Antibody Fv variants against a cyanobacterial DUF86 protein

The target is a DUF86 domain-containing protein from Cyanophyceae: MERDKAFILDALIFAERILEFTAEMDEKMFANDLKTQAAVLYEISVLGEAMRRISPEFQKQHSEIPYRKIIGMRNKLVHNYDGINIKLVWSVIQTNIPELIDQFKTIVSLQKP

The starting Fv, numbered sequentially along each chain: VH: QVQLQESGPGLVKPSETLSLTCTVSGFSVSDYNLHWVRQAPGKGLEWLGVIRQNGTTYYNTPFTSRLTISVDTSKNQFSLKLSSVTAADTAVYYCARESYPNGWHWGQGTLVTVSS VL: EIVLTQSPDFQSVTPKEKVTITCRASQSVVRYLHWYQQKPDQSPKLLIKHISRLLSGIPSRFSGSGSGTDFTLTINSLEAEDAATYYCQQDLIYEWTFGQGTKLEIK

All structures here are predicted, and every effect on binding is computed from them rather than measured.

1. The VL R53K variant probably binds the target better, according to the prediction. In CDR-L2, the arginine only rests against the target's helical E20, whereas the lysine forms a salt bridge with it. The pose also shifts, costing the hydrogen bonds from VH N33 to target D102 and from VH N102 to target E24, but separating the like charges of VH E98 and target D102. Both the new ion pair and the relieved repulsion may contribute. This variant becomes the working design.

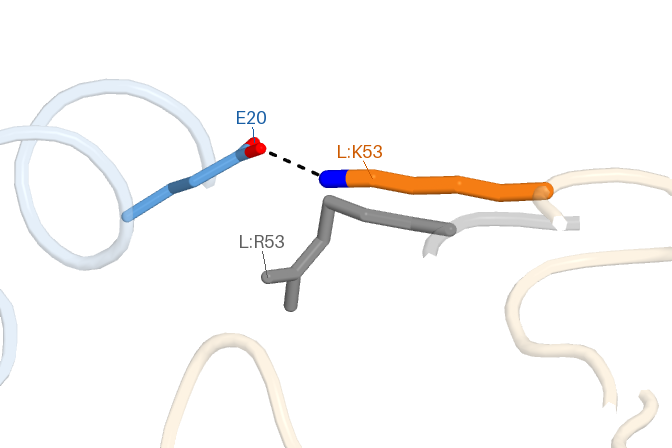
VL R53K beside target E20, with the old side chain in gray, the new one in orange and the target in blue. Dashes in these pictures mark polar contacts in a single prediction; the text follows the consensus of the predictions, so the two can differ.

2. If VH D31S is introduced, binding is predicted to stay about the same. Neither aspartate nor serine makes a lasting contact with the target from this CDR-H1 position, so removing the charge apparently matters little here. The working design keeps the aspartate.

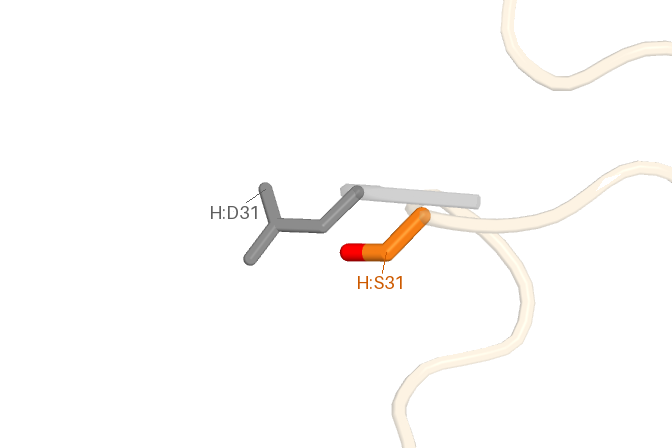
VH D31S, with no target residue near enough to be drawn.

3. With VH Q53P, the modelled association seems to deteriorate. In the working design, this CDR-H2 glutamine hydrogen-bonds to the backbone of target Q94. Proline has no donor to offer and finds no stable contact. The Fv shifts, letting VH N102 bond to target E24 and VL Y32 lean on target E16, but breaking the salt bridge between VL K53 and target E20. The losses presumably outweigh the gains, and glutamine stays.

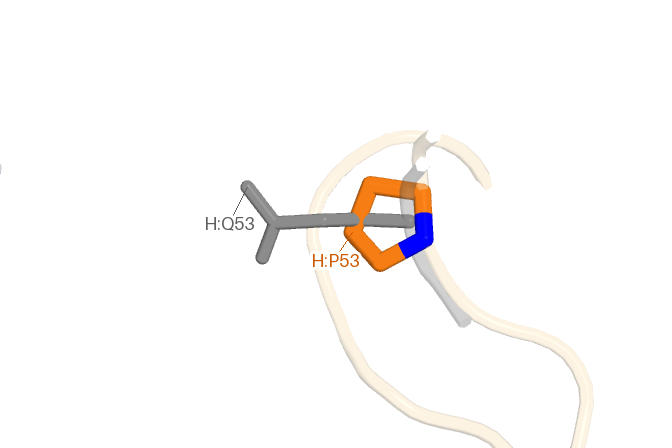
VH Q53P, with the old binder laid onto the new pose and no target residue close enough to show.

4. The VL Y32L variant is predicted to bind far worse. The CDR-L1 tyrosine lies against target L12 and K105, where a broad ring can cover both a leucine and the aliphatic stem of a lysine. With leucine in its place, the Fv cannot be positioned reliably, so there are no new contacts to interpret. Hydrophobicity alone appears insufficient, and the edit is dropped.

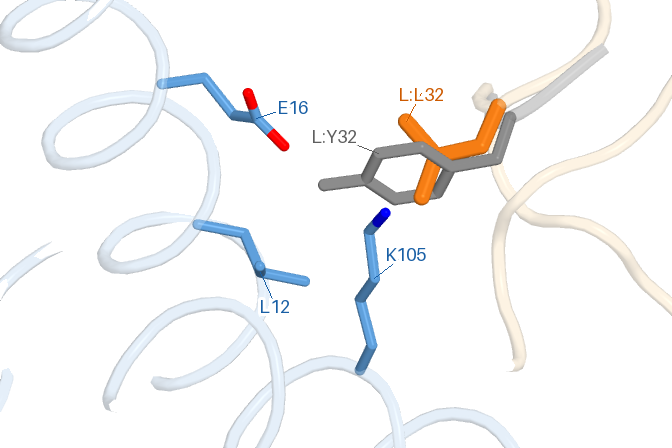
VL Y32L laid onto the earlier design's pose, with target L12, E16 and K105.

5. If VL Y32R is introduced instead, binding is expected to weaken sharply. Arginine could in principle pair with nearby target E16, but it would also replace the ring beside target L12 and K105 with a flexible, positively charged side chain. That mismatch is only an inference, because again no trustworthy pose emerges. The working design is unchanged.

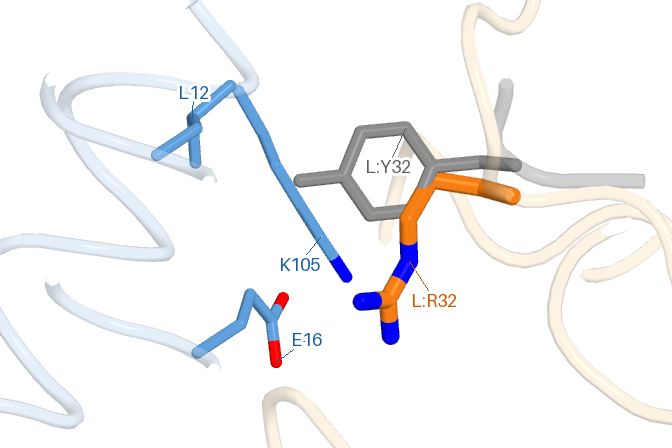
VL Y32R superposed on the earlier design's pose, with target L12, E16 and K105.

6. With VL Y32F, the predicted association seems to deteriorate severely. Phenylalanine keeps the ring that meets target L12 and K105 and lacks only the hydroxyl, yet the placement of the Fv is again uncertain. Taken together, the three substitutions suggest that this site needs tyrosine's particular combination of a flat ring and a polar tip, although the working design's contacts do not explain the hydroxyl's importance. Tyrosine stays.

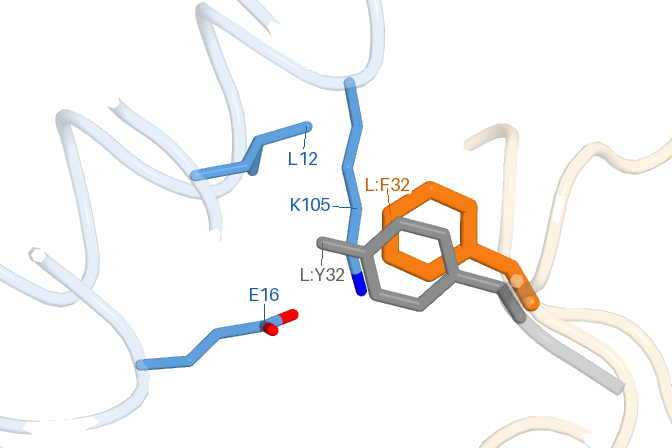
VL Y32F with target L12, E16 and K105.

7. The VH R52K variant probably binds better, going by the model. The CDR-H2 arginine both presses against the target's helical D102 and forms a salt bridge with it, while lysine keeps just the bridge. The slimmer cation may fit more easily, but no added contact accounts for the gain. The edit joins VL R53K in the working design.

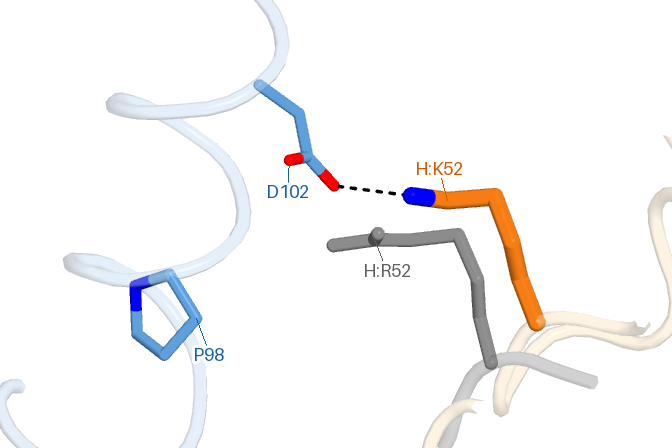
VH R52K with target P98 and D102.

8. If VH P101G is introduced, binding is predicted to improve. The CDR-H3 proline sits against A23 in a target loop, and glycine only grazes that residue. Since contact is reduced, the benefit may come from the backbone: glycine allows conformations that proline forbids and could let CDR-H3 settle with less strain. The edit is carried forward.

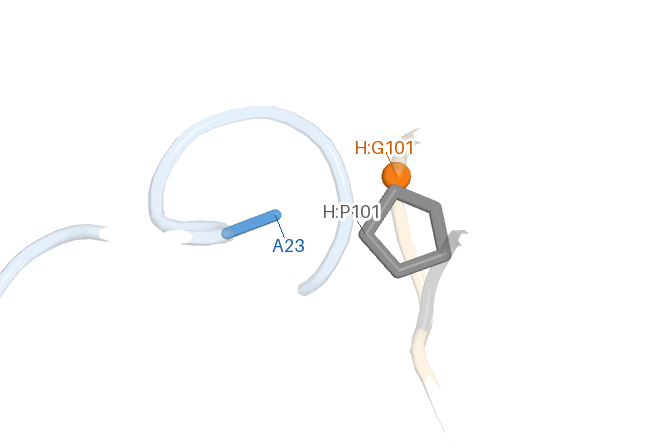
VH P101G beside target A23.

9. With VH H105R, the computed association seems to hold. The CDR-H3 histidine hydrogen-bonds to E24 in the same target loop. Arginine turns this into a salt bridge, and VH N102 comes to rest on target A23. The cost of desolvating and ordering a long charged side chain may offset what the ion pair offers. The working design retains histidine.

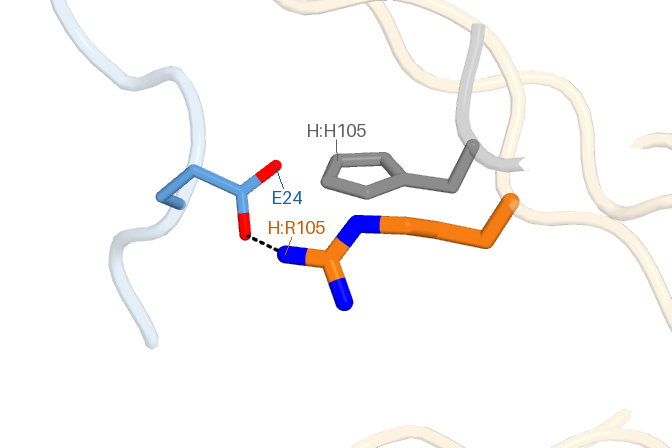
VH H105R beside target E24.

10. The VH K52N variant is expected to bind far worse. Asparagine is short and neutral, and it scarcely reaches target D102, so the salt bridge disappears. Elsewhere, VL R31 gains a salt bridge to target E16 as VL H50 loses its contact with that residue, an exchange that evidently does not compensate. Given that arginine also pairs with target D102, a positive charge with enough reach looks like the requirement. Lysine stays.

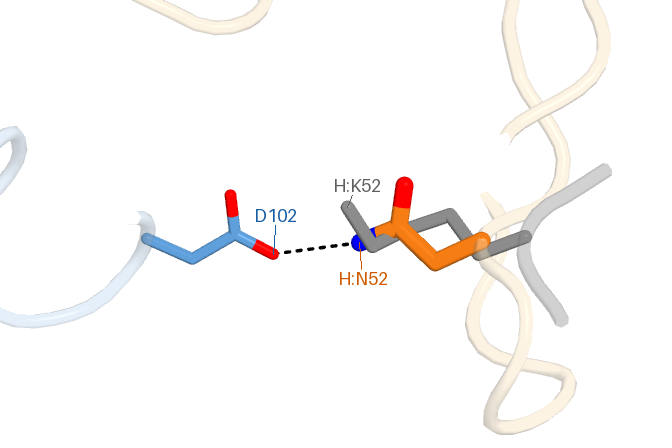
VH K52N beside target D102.

11. If VH Q53W is introduced, binding is predicted to weaken. Tryptophan lies against target T95 but gives up glutamine's hydrogen bond to the backbone of target Q94. As with proline, losing that bond accompanies a poorer result, suggesting that added bulk cannot replace a well-placed polar group here. The edit is set aside.

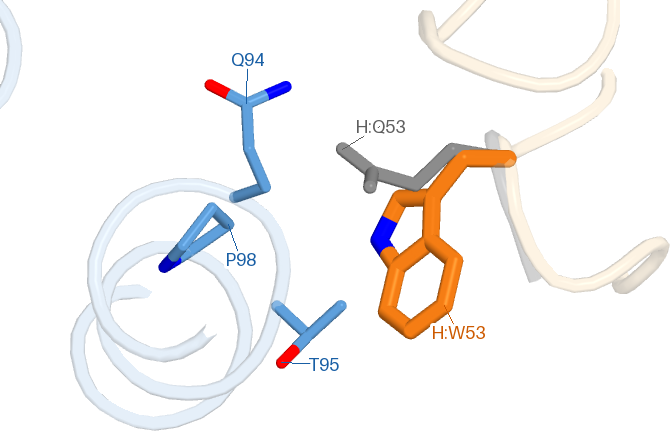
VH Q53W with target Q94, T95 and P98.

12. With VH Q53N, the modelled association appears to hold. Asparagine is one methylene shorter than glutamine, but its amide still bonds to the backbone of target Q94. Both residues that make this bond fare alike, and both that lose it fare worse, which points to the bond as the useful feature. The working design keeps glutamine.

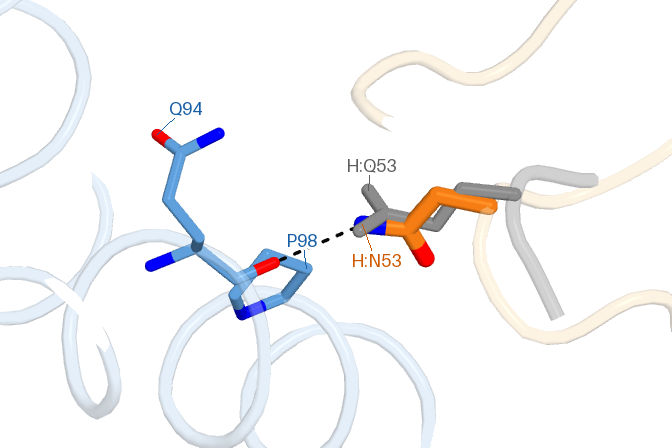
VH Q53N with target Q94 and P98.

13. The VH Y100L variant probably binds about equally, as modelled. The CDR-H3 tyrosine rests on target L19, whereas leucine settles against Q94 and P98 on another helical stretch of the target. One patch of packing seems to be traded for another of similar worth, and the edit is not kept.

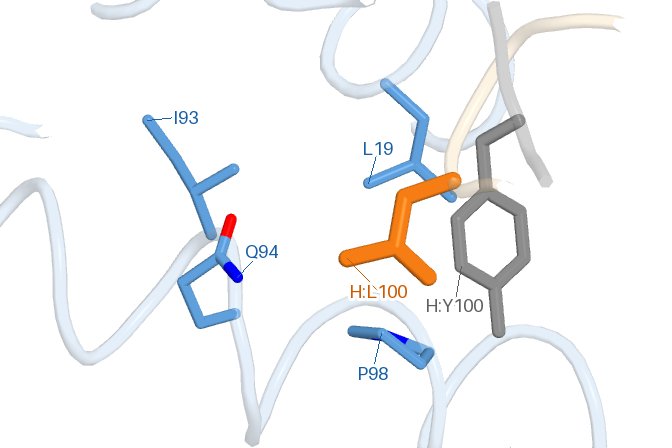
VH Y100L, with the old binder laid onto the new pose, among target L19, I93, Q94 and P98.

14. If VH Y100N is introduced, binding is expected to stay about the same. Although small and polar, asparagine maintains the contact with target L19, and VH N102 gains one with target A23. An aromatic ring therefore looks dispensable at this position, but with no advantage to replacing it, tyrosine remains.

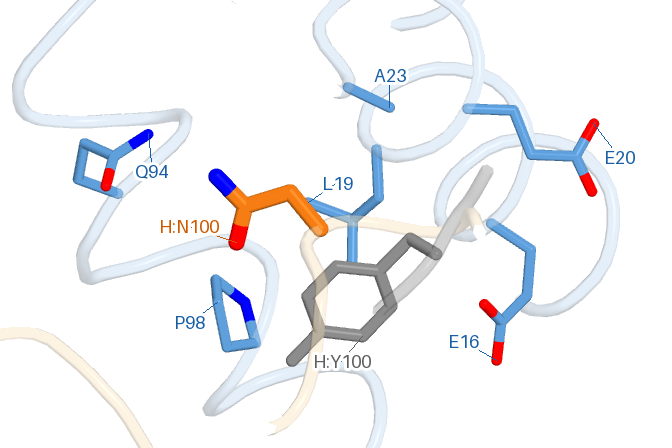
VH Y100N among target E16, L19, E20, A23, Q94 and P98.

15. With VH Y100H, the predicted association again seems to hold. Histidine touches target L19, as tyrosine does, and also target Q94 and P98, as leucine does. Reaching both patches brings no evident benefit, so this position appears tolerant of both size and polarity. The working design is unchanged.

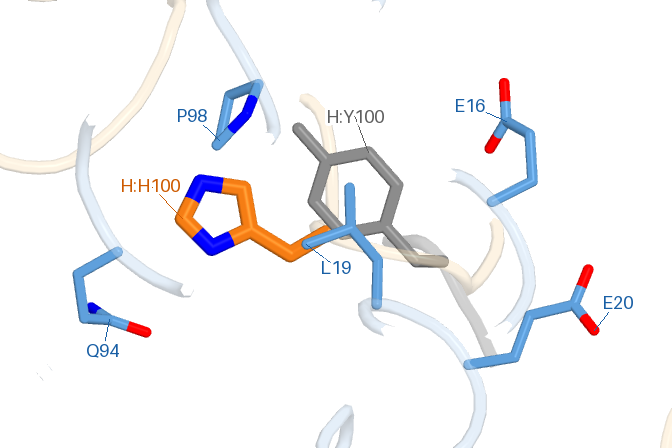
VH Y100H among target E16, L19, E20, Q94 and P98.

16. The VH D31S variant, now made on a working design carrying VH R52K/P101G, is predicted to bind better. Aspartate has no persistent target contact, and serine only brushes target Q94. The larger changes lie elsewhere: VH S99 gains a hydrogen bond to target E24, and VH Y100 meets target E16 as VL H50 leaves it. The effect is probably indirect. Because the same edit is neutral in variant 2, it seems to depend on one or both of the intervening VH edits. Serine is kept.

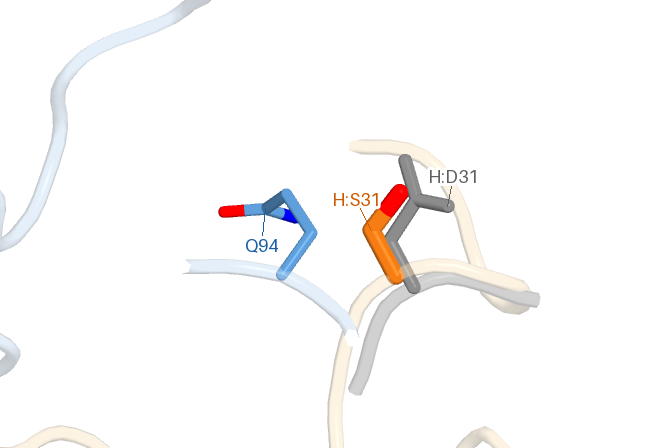
VH D31S beside target Q94.

The best design of the series combines VH D31S/R52K/P101G with VL R53K, has a confidently modelled interface and is predicted to bind far better than the start: VH: QVQLQESGPGLVKPSETLSLTCTVSGFSVSSYNLHWVRQAPGKGLEWLGVIKQNGTTYYNTPFTSRLTISVDTSKNQFSLKLSSVTAADTAVYYCARESYGNGWHWGQGTLVTVSS VL: EIVLTQSPDFQSVTPKEKVTITCRASQSVVRYLHWYQQKPDQSPKLLIKHISKLLSGIPSRFSGSGSGTDFTLTINSLEAEDAATYYCQQDLIYEWTFGQGTKLEIK

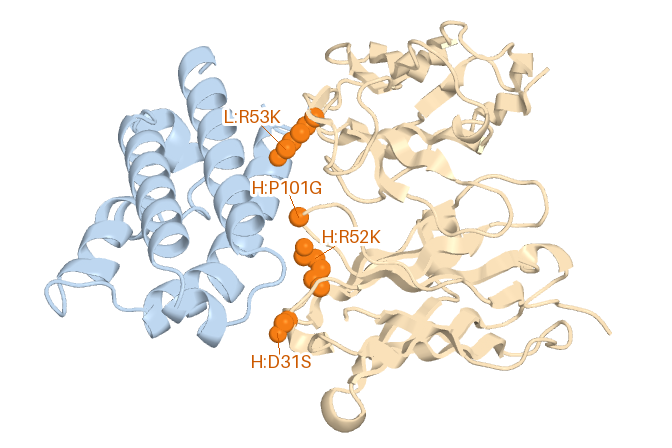
The whole final complex, with the target in pale blue, the binder in pale orange and the side chains of VH D31S/R52K/P101G and VL R53K as orange spheres.

Against this target, the predictions favor a binder that answers its exposed charges. Target D102 calls for a long cation at VH 52, with lysine preferred to arginine. Lysine is also preferred at VL 53, where it joins framework VL K49 in salt bridges to target E20. Target E24 takes a salt bridge from VH R97 and hydrogen bonds from VH S99 and H105, while target K105 pairs with VL D91. Of these supporting positions only VH 105 is varied, and arginine serves there about as well as histidine.

The predictions also strongly favor tyrosine at VL 32, which in the final complex covers target L12, E16 and K105 and hydrogen-bonds to E16, a plausible role for its hydroxyl. They favor an amide at VH 53 for the backbone of target Q94, glycine over proline at VH 101 and, alongside the other retained edits, serine at VH 31. VH 100 accepts varied side chains. The changes to avoid are replacing VL Y32, even with phenylalanine, removing the charge at VH 52, and trading the hydrogen bond at VH 53 for bulk or rigidity.